The target is the archaeal sulfurtransferase complex subunit TusB: MKLGIFVSDFRYDVKTLDKVKADEIGIFLVQDGVYNAVLKENGKSSDILEKGKVFALGDDIKFRGFKEDQVDERAEVVSYEDIVDLMMNNYEKLIWL

The starting antibody Fv, with heavy (HC) and light (LC) chains each numbered sequentially: VH: QVQLKQSDAELVKPGASVKISCKASGYTYANQRIHWVKQKPEQGLDWIGYILFNSGATKYNEKFKDKVTLTADKSSSTASMHLNSLTSEDSAVYFCKRLQFTTTYWGQGTTLTVSS VL: DILMTQSHKFMSTSVGDRVSITCKASQDIVNDLAWYQQKPGRSPKVLIYSATKRATGVPDRFTGSGSGTDFTLTISNVQSEDLTDYFCQQYFTLPYTFGVGTKLELK

Predicted structure:
């Protein structure tokens, strides 16, 4: 089962994702969720970047004043159309955090 | 998944310029970042710089900024590295590479030989 | 620039042994370190990222350890195909830098 997870807030602790059983986890960072891909705390990136395949909405990054090269390379910067395609064609179940 | 295919080996004369290309295929997003790396025989690897396909933004290692110009063509998913004023010190294998999520993909390498 | 030092350019081992390859950063890089394997005439292959995390498809005999400045790649039960070159790379800050490599040879 391929699970898509929408994240719309900045989250430092995502250890509960370790309990999720899925063949693949896609993490869609939208709205304030994109901070998980651009901000570091004490020089350390968010753990969410290694909890699944991370997709960060480029428009939300740009709206918050971040440059593309400030985004952690582990996150794929995607368009809204890319997210819709992934939701429709790749992820079988979707949840929101 | 990403595959990176680089242009064929080049044999060129000192003073010339050359363009090495890297075509990304498989599923790729418009905002991909392509890195370039130089490897001389029996020596380590040197990071040259990167380019972002979406904006064309670049970062260069200072040791290469006067030697190398990076470009990207979004419509063909092709990144290119232009090297100018070639000398024997530019003879090397040049790789493009990309991180997708936590997986690093490397091109097959392009051998550049600068010989008089 | 962050200097990545691999203290041994060559290391000798036998098939079935355990070997550890070291890499030292000239400053704290937290865990922003990758280990690469490179066979002659081939492009590098990532083995370890984030200092300790094994890349997809990499055998369990490869383990990474360390943080900060001191990092180790350990190969248990060395196979004949493991007798090749290994590089560390920091990606903490630009310019990204590599160790000069360690060549693992048959004893």
């Amino acid at each position: 089962m391929k699970l898509g997870i929408f994240v719309s807030d900045f989250r430092y602790d995502v250890k509960t994702l370790d309990k999720v059983k899925a063949d693949e986890i896609g993490i869609f960072l939208v709205q304030d969720g994109v901070y998980n891909a651009v901000l570091k705390e004490n020089g350390k990136s968010s753990d969410i970047l290694e909890k699944g395949k991370v997709f960060a909405l480029g428009d939300d990054i740009k709206f918050r004043g971040f440059k593309e090269d400030q985004v952690d390379e582990r996150a794929e910067v995607v368009s809204y159309e890319d997210i819709v395609d992934l939701m429709m064609n790749n992820y079988e179940k979707l949840i929101w955090l | 998944q990403v595959q990176l295919k680089q242009s064929d080996a080049e044999l060129v004369k000192p003073g010339a310029s050359v363009k090495i290309s890297c075509k990304a295929s498989g599923y790729t997003y418009a905002n991909q970042r392509i890195h370039w790396v130089k490897q001389k025989p029996e020596q380590g690897l040197d990071w040259i710089g990167y380019i972002l396909f979406n904006s064309g933004a670049t970062k260069y290692n200072e040791k290469f900024k006067d030697k190398v110009t990076l470009t990207a063509d979004k419509s063909s998913s092709t990144a290119s590295m232009h090297l100018n004023s070639l000398t024997s010190e530019d003879s090397a294998v040049y790789f493009c590479k990309r991180l997708q999520f936590t997986t690093t993909y490397w091109g097959q390498g392009t051998t550049l030989t600068v010989s008089s | 620039d962050i200097l990545m030092t691999q203290s041994h350019k060559f290391m000798s081992t036998s098939v079935g042994d355990r070997v550890s390859i070291t890499c030292k950063a000239s400053q704290d890089i937290v865990n922003d370190l990758a280990w690469y394997q490179q066979k002659p005439g081939r492009s590098p292959k990532v083995l370890i990222y984030s200092a300790t995390k094994r890349a997809t498809g990499v055998p369990d005999r490869f383990t990474g350890s360390g943080s900060g400045t001191d990092f180790t790649l350990t190969i248990s039960n060395v196979q004949s195909e493991d007798l090749t070159d290994y590089f560390c790379q920091q990606y903490f800050t630009l310019p990204y830098t590599f160790g000069v490599g360690t060549k693992l040879e048959l004893k």

All structures and outcomes here come from computational prediction, and no binding was measured.

## Round 1

What does HC Leu52Asn/LC Lys53Arg do to the starting design?

Result: Computed binding stays about level, so the starting design remains the template, the best so far. HC Leu52 lies against target Glu68 and Asp69, whereas Asn only grazes Glu68. LC Arg53 preserves the salt bridge to target Glu50 but brings its positive charge near target Lys51, so it offers no obvious advantage over Lys.

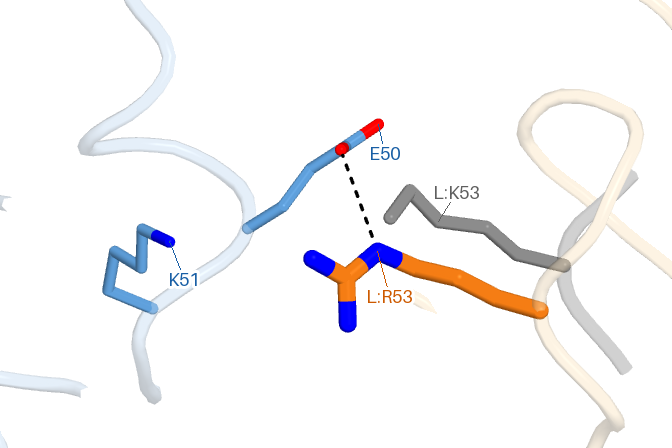
LC Lys53Arg beside target Glu50 and Lys51, with the old side chain gray, the new one orange and target residues blue. The close-ups each come from a single predicted structure, whose polar contacts are dashed; some don't hold up in repeat predictions, and the text doesn't count them.

## Round 2

How does the design respond to HC Asn31Gly/HC Phe101Leu?

Result: The modelled interaction gets much weaker, and the pair is dropped. In the template, HC Asn31 touches target Glu68 and Val77, while HC Phe101 covers target Lys53, Val54, Phe55 and Glu76. Losing a side chain and a broad ring could each remove support, but the variant cannot be placed reliably enough to tell.

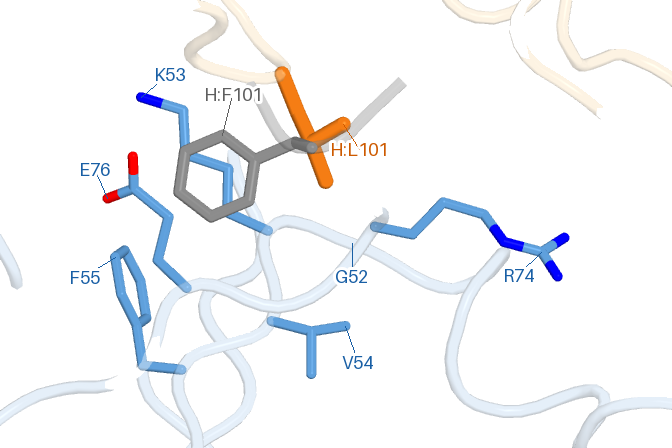
HC Phe101Leu with target Lys53, Val54, Phe55 and Glu76.

## Round 3

What follows from adding charges with HC Tyr27Arg/LC Val30Asp?

Result: Predicted binding hardly moves, and the template stays. HC Arg27 just reaches target Asp85, where Tyr had no stable partner. LC Asp30 trades Val's faint contact with target Gly43 for a salt bridge to target Lys44. Some packing disappears elsewhere, including HC Tyr29 against target Leu86, which may offset the new ion pair.

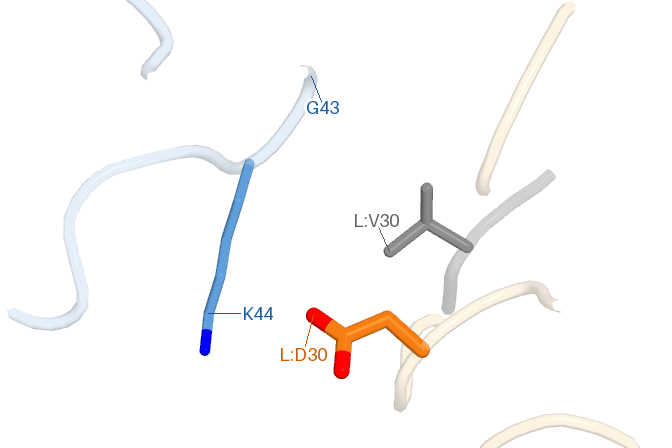
LC Val30Asp near target Gly43 and Lys44.

## Round 4

What is the effect of HC Arg33Gln/HC Asn54Glu?

Result: Computed binding drops sharply, with no dependable pose, and neither swap is kept. HC Arg33 hydrogen-bonds to the backbone of target Val71 and rests against target Glu73; Gln is shorter and uncharged. HC Asn54 skirts target Glu68, which could repel an incoming Glu. Both swaps plausibly suit this acidic patch poorly.

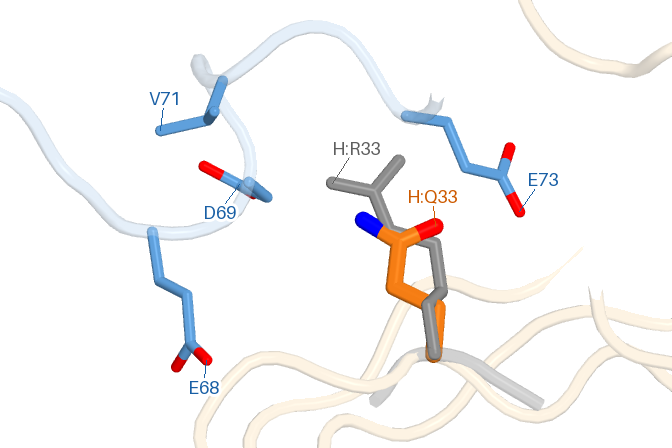
HC Arg33Gln, laid onto the template's pose, with target Glu68, Asp69, Val71 and Glu73.

## Round 5

Do the conservative swaps HC Tyr29Phe/LC Asp32Glu make a difference?

Result: The modelled interaction is essentially unchanged, so the template stands. HC Phe29 retains Tyr's contacts with target Phe55, Glu76, Val78, Asp82 and Leu86, suggesting the hydroxyl is dispensable. At LC 32, Asp only brushes target Lys40, while the longer Glu forms salt bridges with target Lys40 and Arg74 and hydrogen-bonds to target Ser45. The contacts do not explain why this brings no gain.

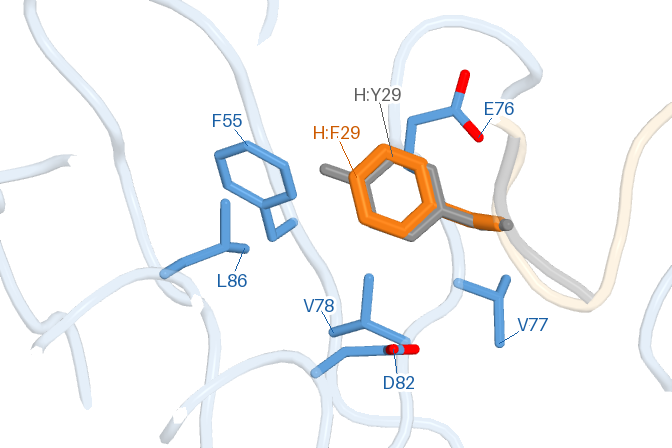
HC Tyr29Phe among target Phe55, Glu76, Val78, Asp82 and Leu86.

## Round 6

What happens with HC Ala30Gln/HC Thr102His?

Result: The pair is predicted to improve binding and enters the template. HC Ala30 had no lasting contact; Gln lies along target Val77 and Val78, with a main-chain hydrogen bond to Val77. HC Thr102 only skimmed target Leu49 and Glu50, whereas His hydrogen-bonds to the Leu49 backbone and leans on Glu50. Either larger polar residue may fill unused space, outweighing some packing lost elsewhere.

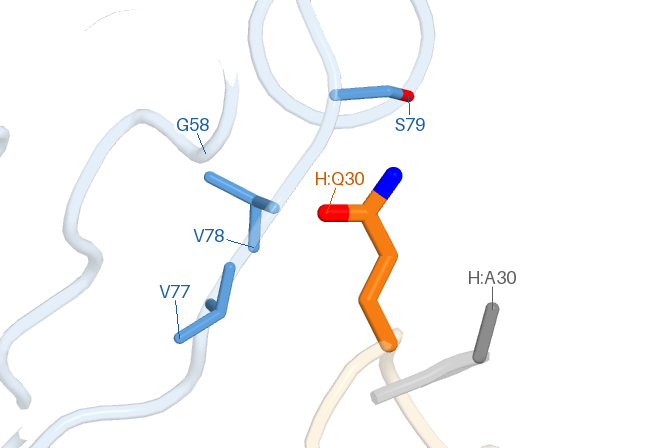
HC Ala30Gln beside target Val77 and Val78.

## Round 7

How does HC Arg98Thr/LC Val30Tyr compare with the new template?

Result: Computed binding goes up, and both swaps are carried forward. HC Thr98 gives up Arg's salt bridge to target Glu76, and LC Lys53 loses its bridge to target Glu50. However, LC Tyr30 settles against target Lys44, which Val scarcely reached. LC Asp32 and LC Phe92 also close in on Lys44, the latter touching target Gly43 too. Tighter packing around this loop may be worth more than the lost ion pairs.

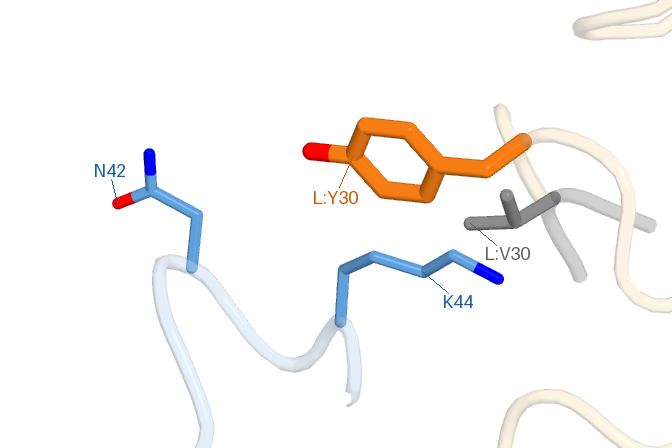
LC Val30Tyr with target Asn42 and Lys44.

## Round 8

What comes of HC Ser55Arg/HC Leu99Gln?

Result: The modelled interaction weakens greatly, and the template is retained. HC Leu99 nestles against target Glu73 and Arg74, whose side chains have hydrocarbon stems that may prefer Leu to polar Gln. HC Ser55 sits at the edge of target Glu68, where Arg offers opposite charge but much more bulk. Without a trustworthy pose, the cause remains open.

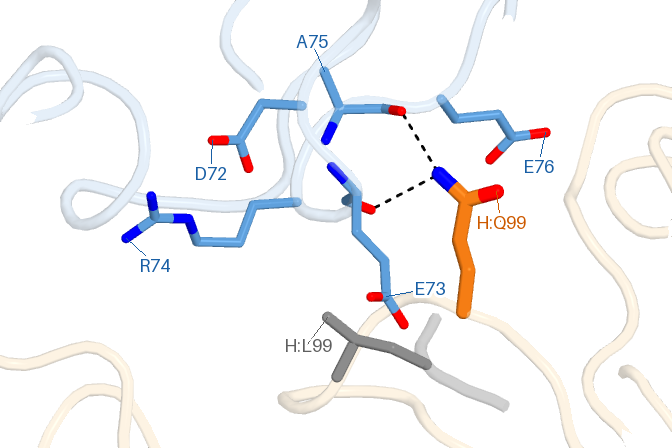
HC Leu99Gln with target Glu73, Arg74 and their neighbours.

## Round 9

What does replacing aromatic rings through HC Tyr29Ala/HC Phe101Met do?

Result: These swaps are predicted to impair binding and are discarded. HC Ala29 keeps contact with target Glu76 but loses Tyr's reach to target Phe55, Val78 and Asp82. HC Met101 still meets target Lys53, Phe55 and Glu76, as Phe did. The contacts point toward the missing Tyr, although flexible Met may also fit less snugly than a ring.

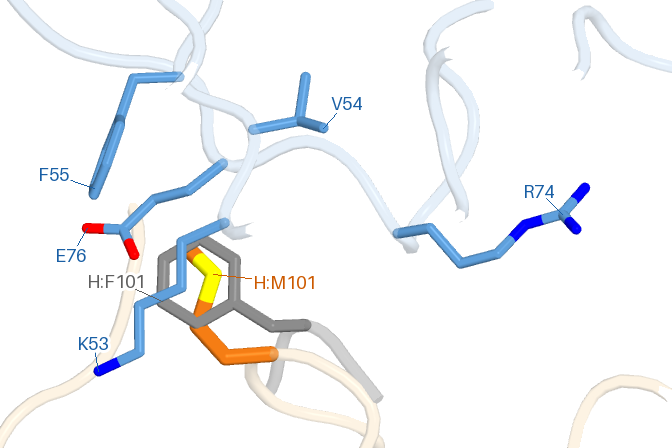
HC Phe101Met against target Lys53, Phe55 and Glu76.

## Round 10

How does HC Phe101Asp/LC Asn31Gly fare?

Result: Computed binding goes down steeply, and the pair is set aside. HC Asp101 gains a salt bridge to target Lys53 but abandons target Phe55 and Glu76. LC Gly31 loses Asn's hydrogen bonds to target Lys44 and Glu50, and neighbouring LC residues slip off Lys44. The new ion pair apparently cannot repay these combined losses.

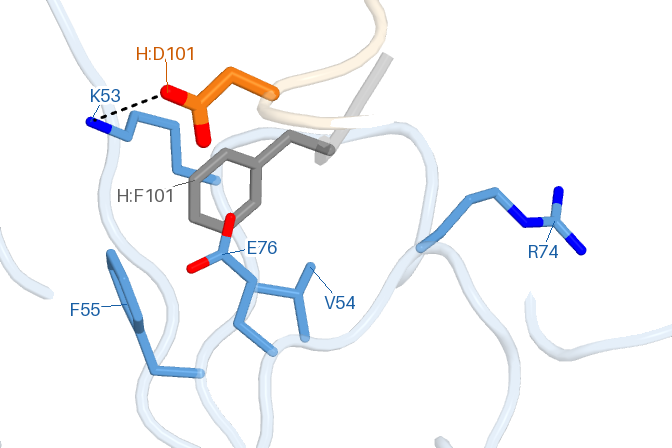
HC Phe101Asp with target Lys53, Phe55 and Glu76.

## Round 11

What changes with HC Ala57Ile/LC Asp32Arg?

Result: The modelled interaction gets stronger, making this the template. HC Ile57 presses against target Asp69, which Ala only grazed. LC Asp32 had salt bridges to target Lys44 and Arg74 but sat near like-charged Glu50. Arg instead pairs with target Asp47 and hydrogen-bonds to target Ser45 and the backbones of Ser45 and Ser46. LC Tyr91 also engages target Glu50 and Arg74.

This network may outweigh Arg's own proximity to the positive Lys44 and Arg74, though Ile could share the credit.

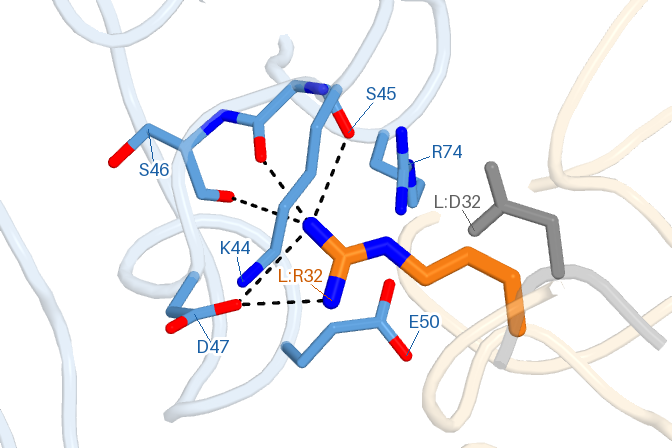
LC Asp32Arg with target Lys44, Ser45, Ser46, Asp47, Glu50 and Arg74.

## Round 12

Where does HC Leu52Ile/LC Phe92Gln leave the design?

Result: Computed binding goes down, so neither swap stays. HC Ile52 touches target Glu68 and Asp69 just as Leu does. LC Gln92 exchanges Phe's packing against target Gly43 and Lys44 for a hydrogen bond to the Gly43 backbone. Losing the ring seems the likelier cost, although HC Tyr27 also loses packing with target Glu76.

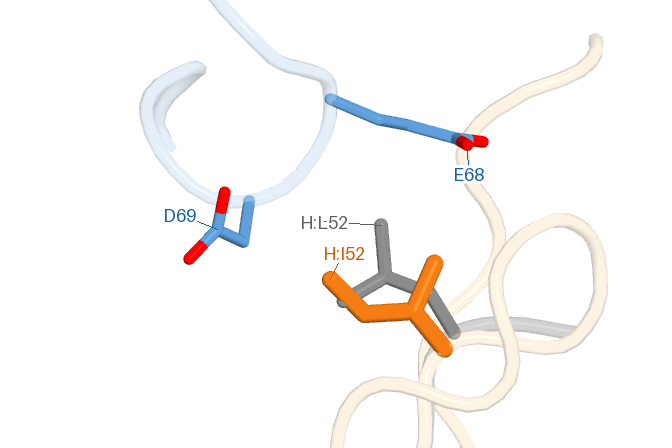
HC Leu52Ile beside target Glu68 and Asp69.

## Round 13

What does moving a ring with LC Leu94Tyr/LC Tyr96Leu do?

Result: Predicted binding is much the same, and the template is unchanged. A glancing contact with target Glu73 passes from LC position 96 to 94, while Leu makes no stable contact at either. Both positions appear peripheral.

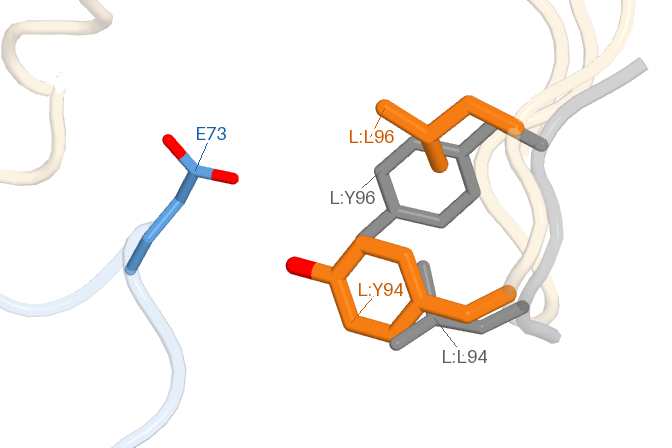
LC Leu94Tyr/LC Tyr96Leu near target Glu73.

## Round 14

How do the branched side chains of HC Phe101Ile/LC Tyr30Val perform?

Result: The pair is predicted to impair binding severely and is not adopted. HC Ile101 leaves target Lys53, Phe55 and Glu76 for target Glu50 and Arg74. HC Tyr27 loses its hold on target Glu76, and HC Asn31 its hydrogen bond to the target Ala75 backbone. LC Val30 still touches target Lys44. The shift suggests that Phe101 helps seat the heavy chain, though the smaller Val may contribute.

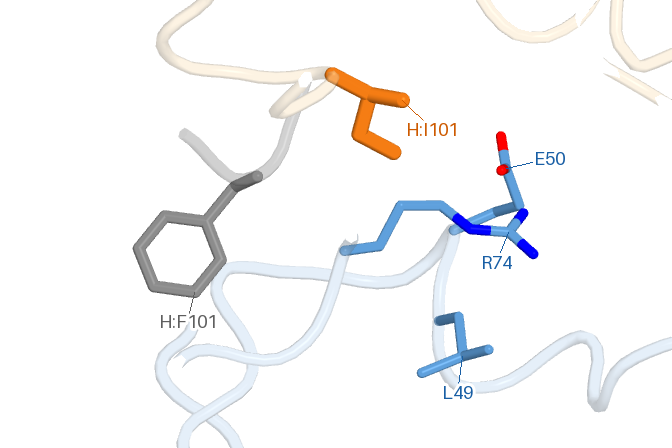
HC Phe101Ile, with the old binder laid onto the new pose, near target Leu49, Glu50 and Arg74.

## Round 15

What is the outcome of HC Asn54Leu/LC Arg32Lys?

Result: The modelled interaction becomes far weaker, and the template holds. LC Lys32 keeps the positive charge and pairs with target Glu50, but loses Arg's contacts with target Lys44, Ser45, Ser46 and Asp47. Arg's branched tip can donate hydrogen bonds across a wider span, so charge alone is probably insufficient. HC Leu54 loses only Asn's faint contact with target Glu68, though its effect is not isolated.

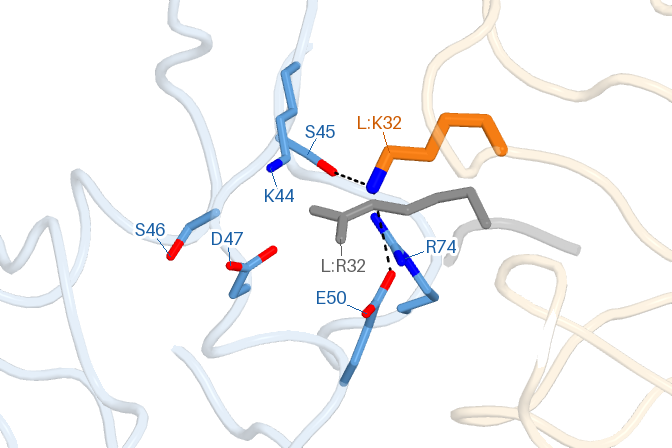
LC Arg32Lys with target Lys44, Ser45, Ser46, Asp47, Glu50 and Arg74.

## Round 16

What does HC Thr98Arg/LC Leu94Tyr do?

Result: Computed binding shows little change, and the swaps are left out. HC Arg98 restores the salt bridge to target Glu76, but HC Tyr27 loses its hydrogen bond and packing there, so one partner may simply replace another. Nearby heavy-chain contacts reshuffle, and LC Tyr94 again only brushes target Glu73.

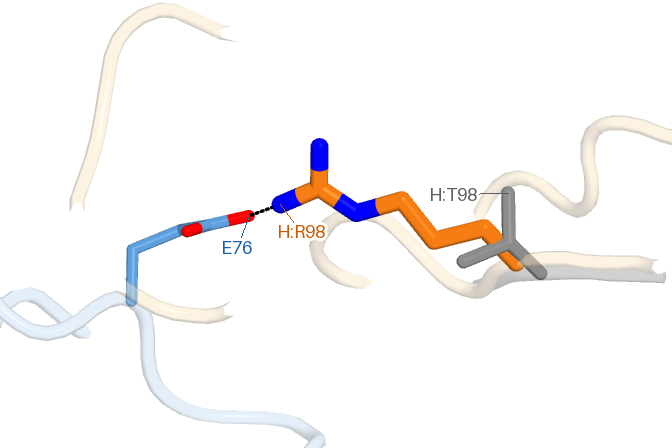
HC Thr98Arg beside target Glu76.

## What the predictions favor

The best design comes from round 11 and carries HC Ala30Gln/Ala57Ile/Arg98Thr/Thr102His and LC Val30Tyr/Asp32Arg. It is predicted to bind far better than the starting design, with a confidently modelled interface.

Its sequence is: VH: QVQLKQSDAELVKPGASVKISCKASGYTYQNQRIHWVKQKPEQGLDWIGYILFNSGITKYNEKFKDKVTLTADKSSSTASMHLNSLTSEDSAVYFCKTLQFHTTYWGQGTTLTVSS VL: DILMTQSHKFMSTSVGDRVSITCKASQDIYNRLAWYQQKPGRSPKVLIYSATKRATGVPDRFTGSGSGTDFTLTISNVQSEDLTDYFCQQYFTLPYTFGVGTKLELK

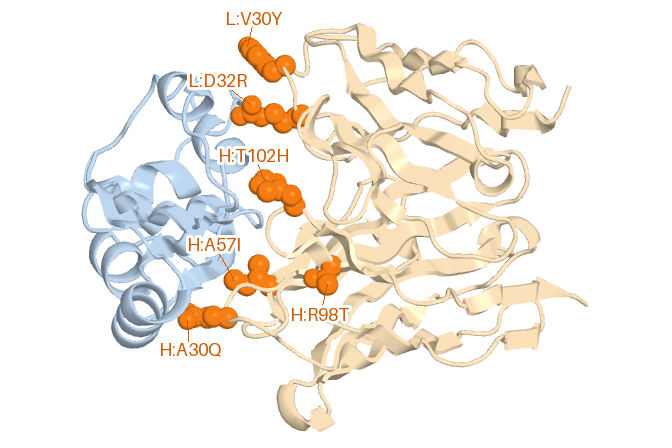
The whole final complex, with the target pale blue, the binder pale orange and side chains that differ from the start as orange spheres.

Because swaps came in pairs, preferences at single positions are inferences. On the target's strands, the predictions favor aromatic cover: Phe at HC 101 over Lys53, Phe55 and Glu76, and Tyr or Phe at HC 29. Around the rim, they favor Gln at HC 30 against target Val77 and His at HC 102 bonding to the target backbone at Leu49 and Gly52.

Along the target stretch from Glu68 to Arg74, the favored design has the hydrogen bonders HC Asn31, Arg33 and His35, with nonpolar HC Leu52, Ile57 and Leu99 beside them. At the target's Gly43–Asp47 segment, it has rings at LC 30 and 92 against Lys44, and Arg at LC 32 reaching the backbone and Asp47. LC Tyr91 adds contact with target Glu50 and Arg74.

The predictions argue against removing these rings, substituting Lys for LC Arg32, or making HC 99 polar. Both variants altering HC Asn54 also fare poorly, as do those putting Gly at HC 31 or LC 31. Extra salt bridges are no reliable gain here; the predictions favor close packing combined with hydrogen bonds to the target's backbone.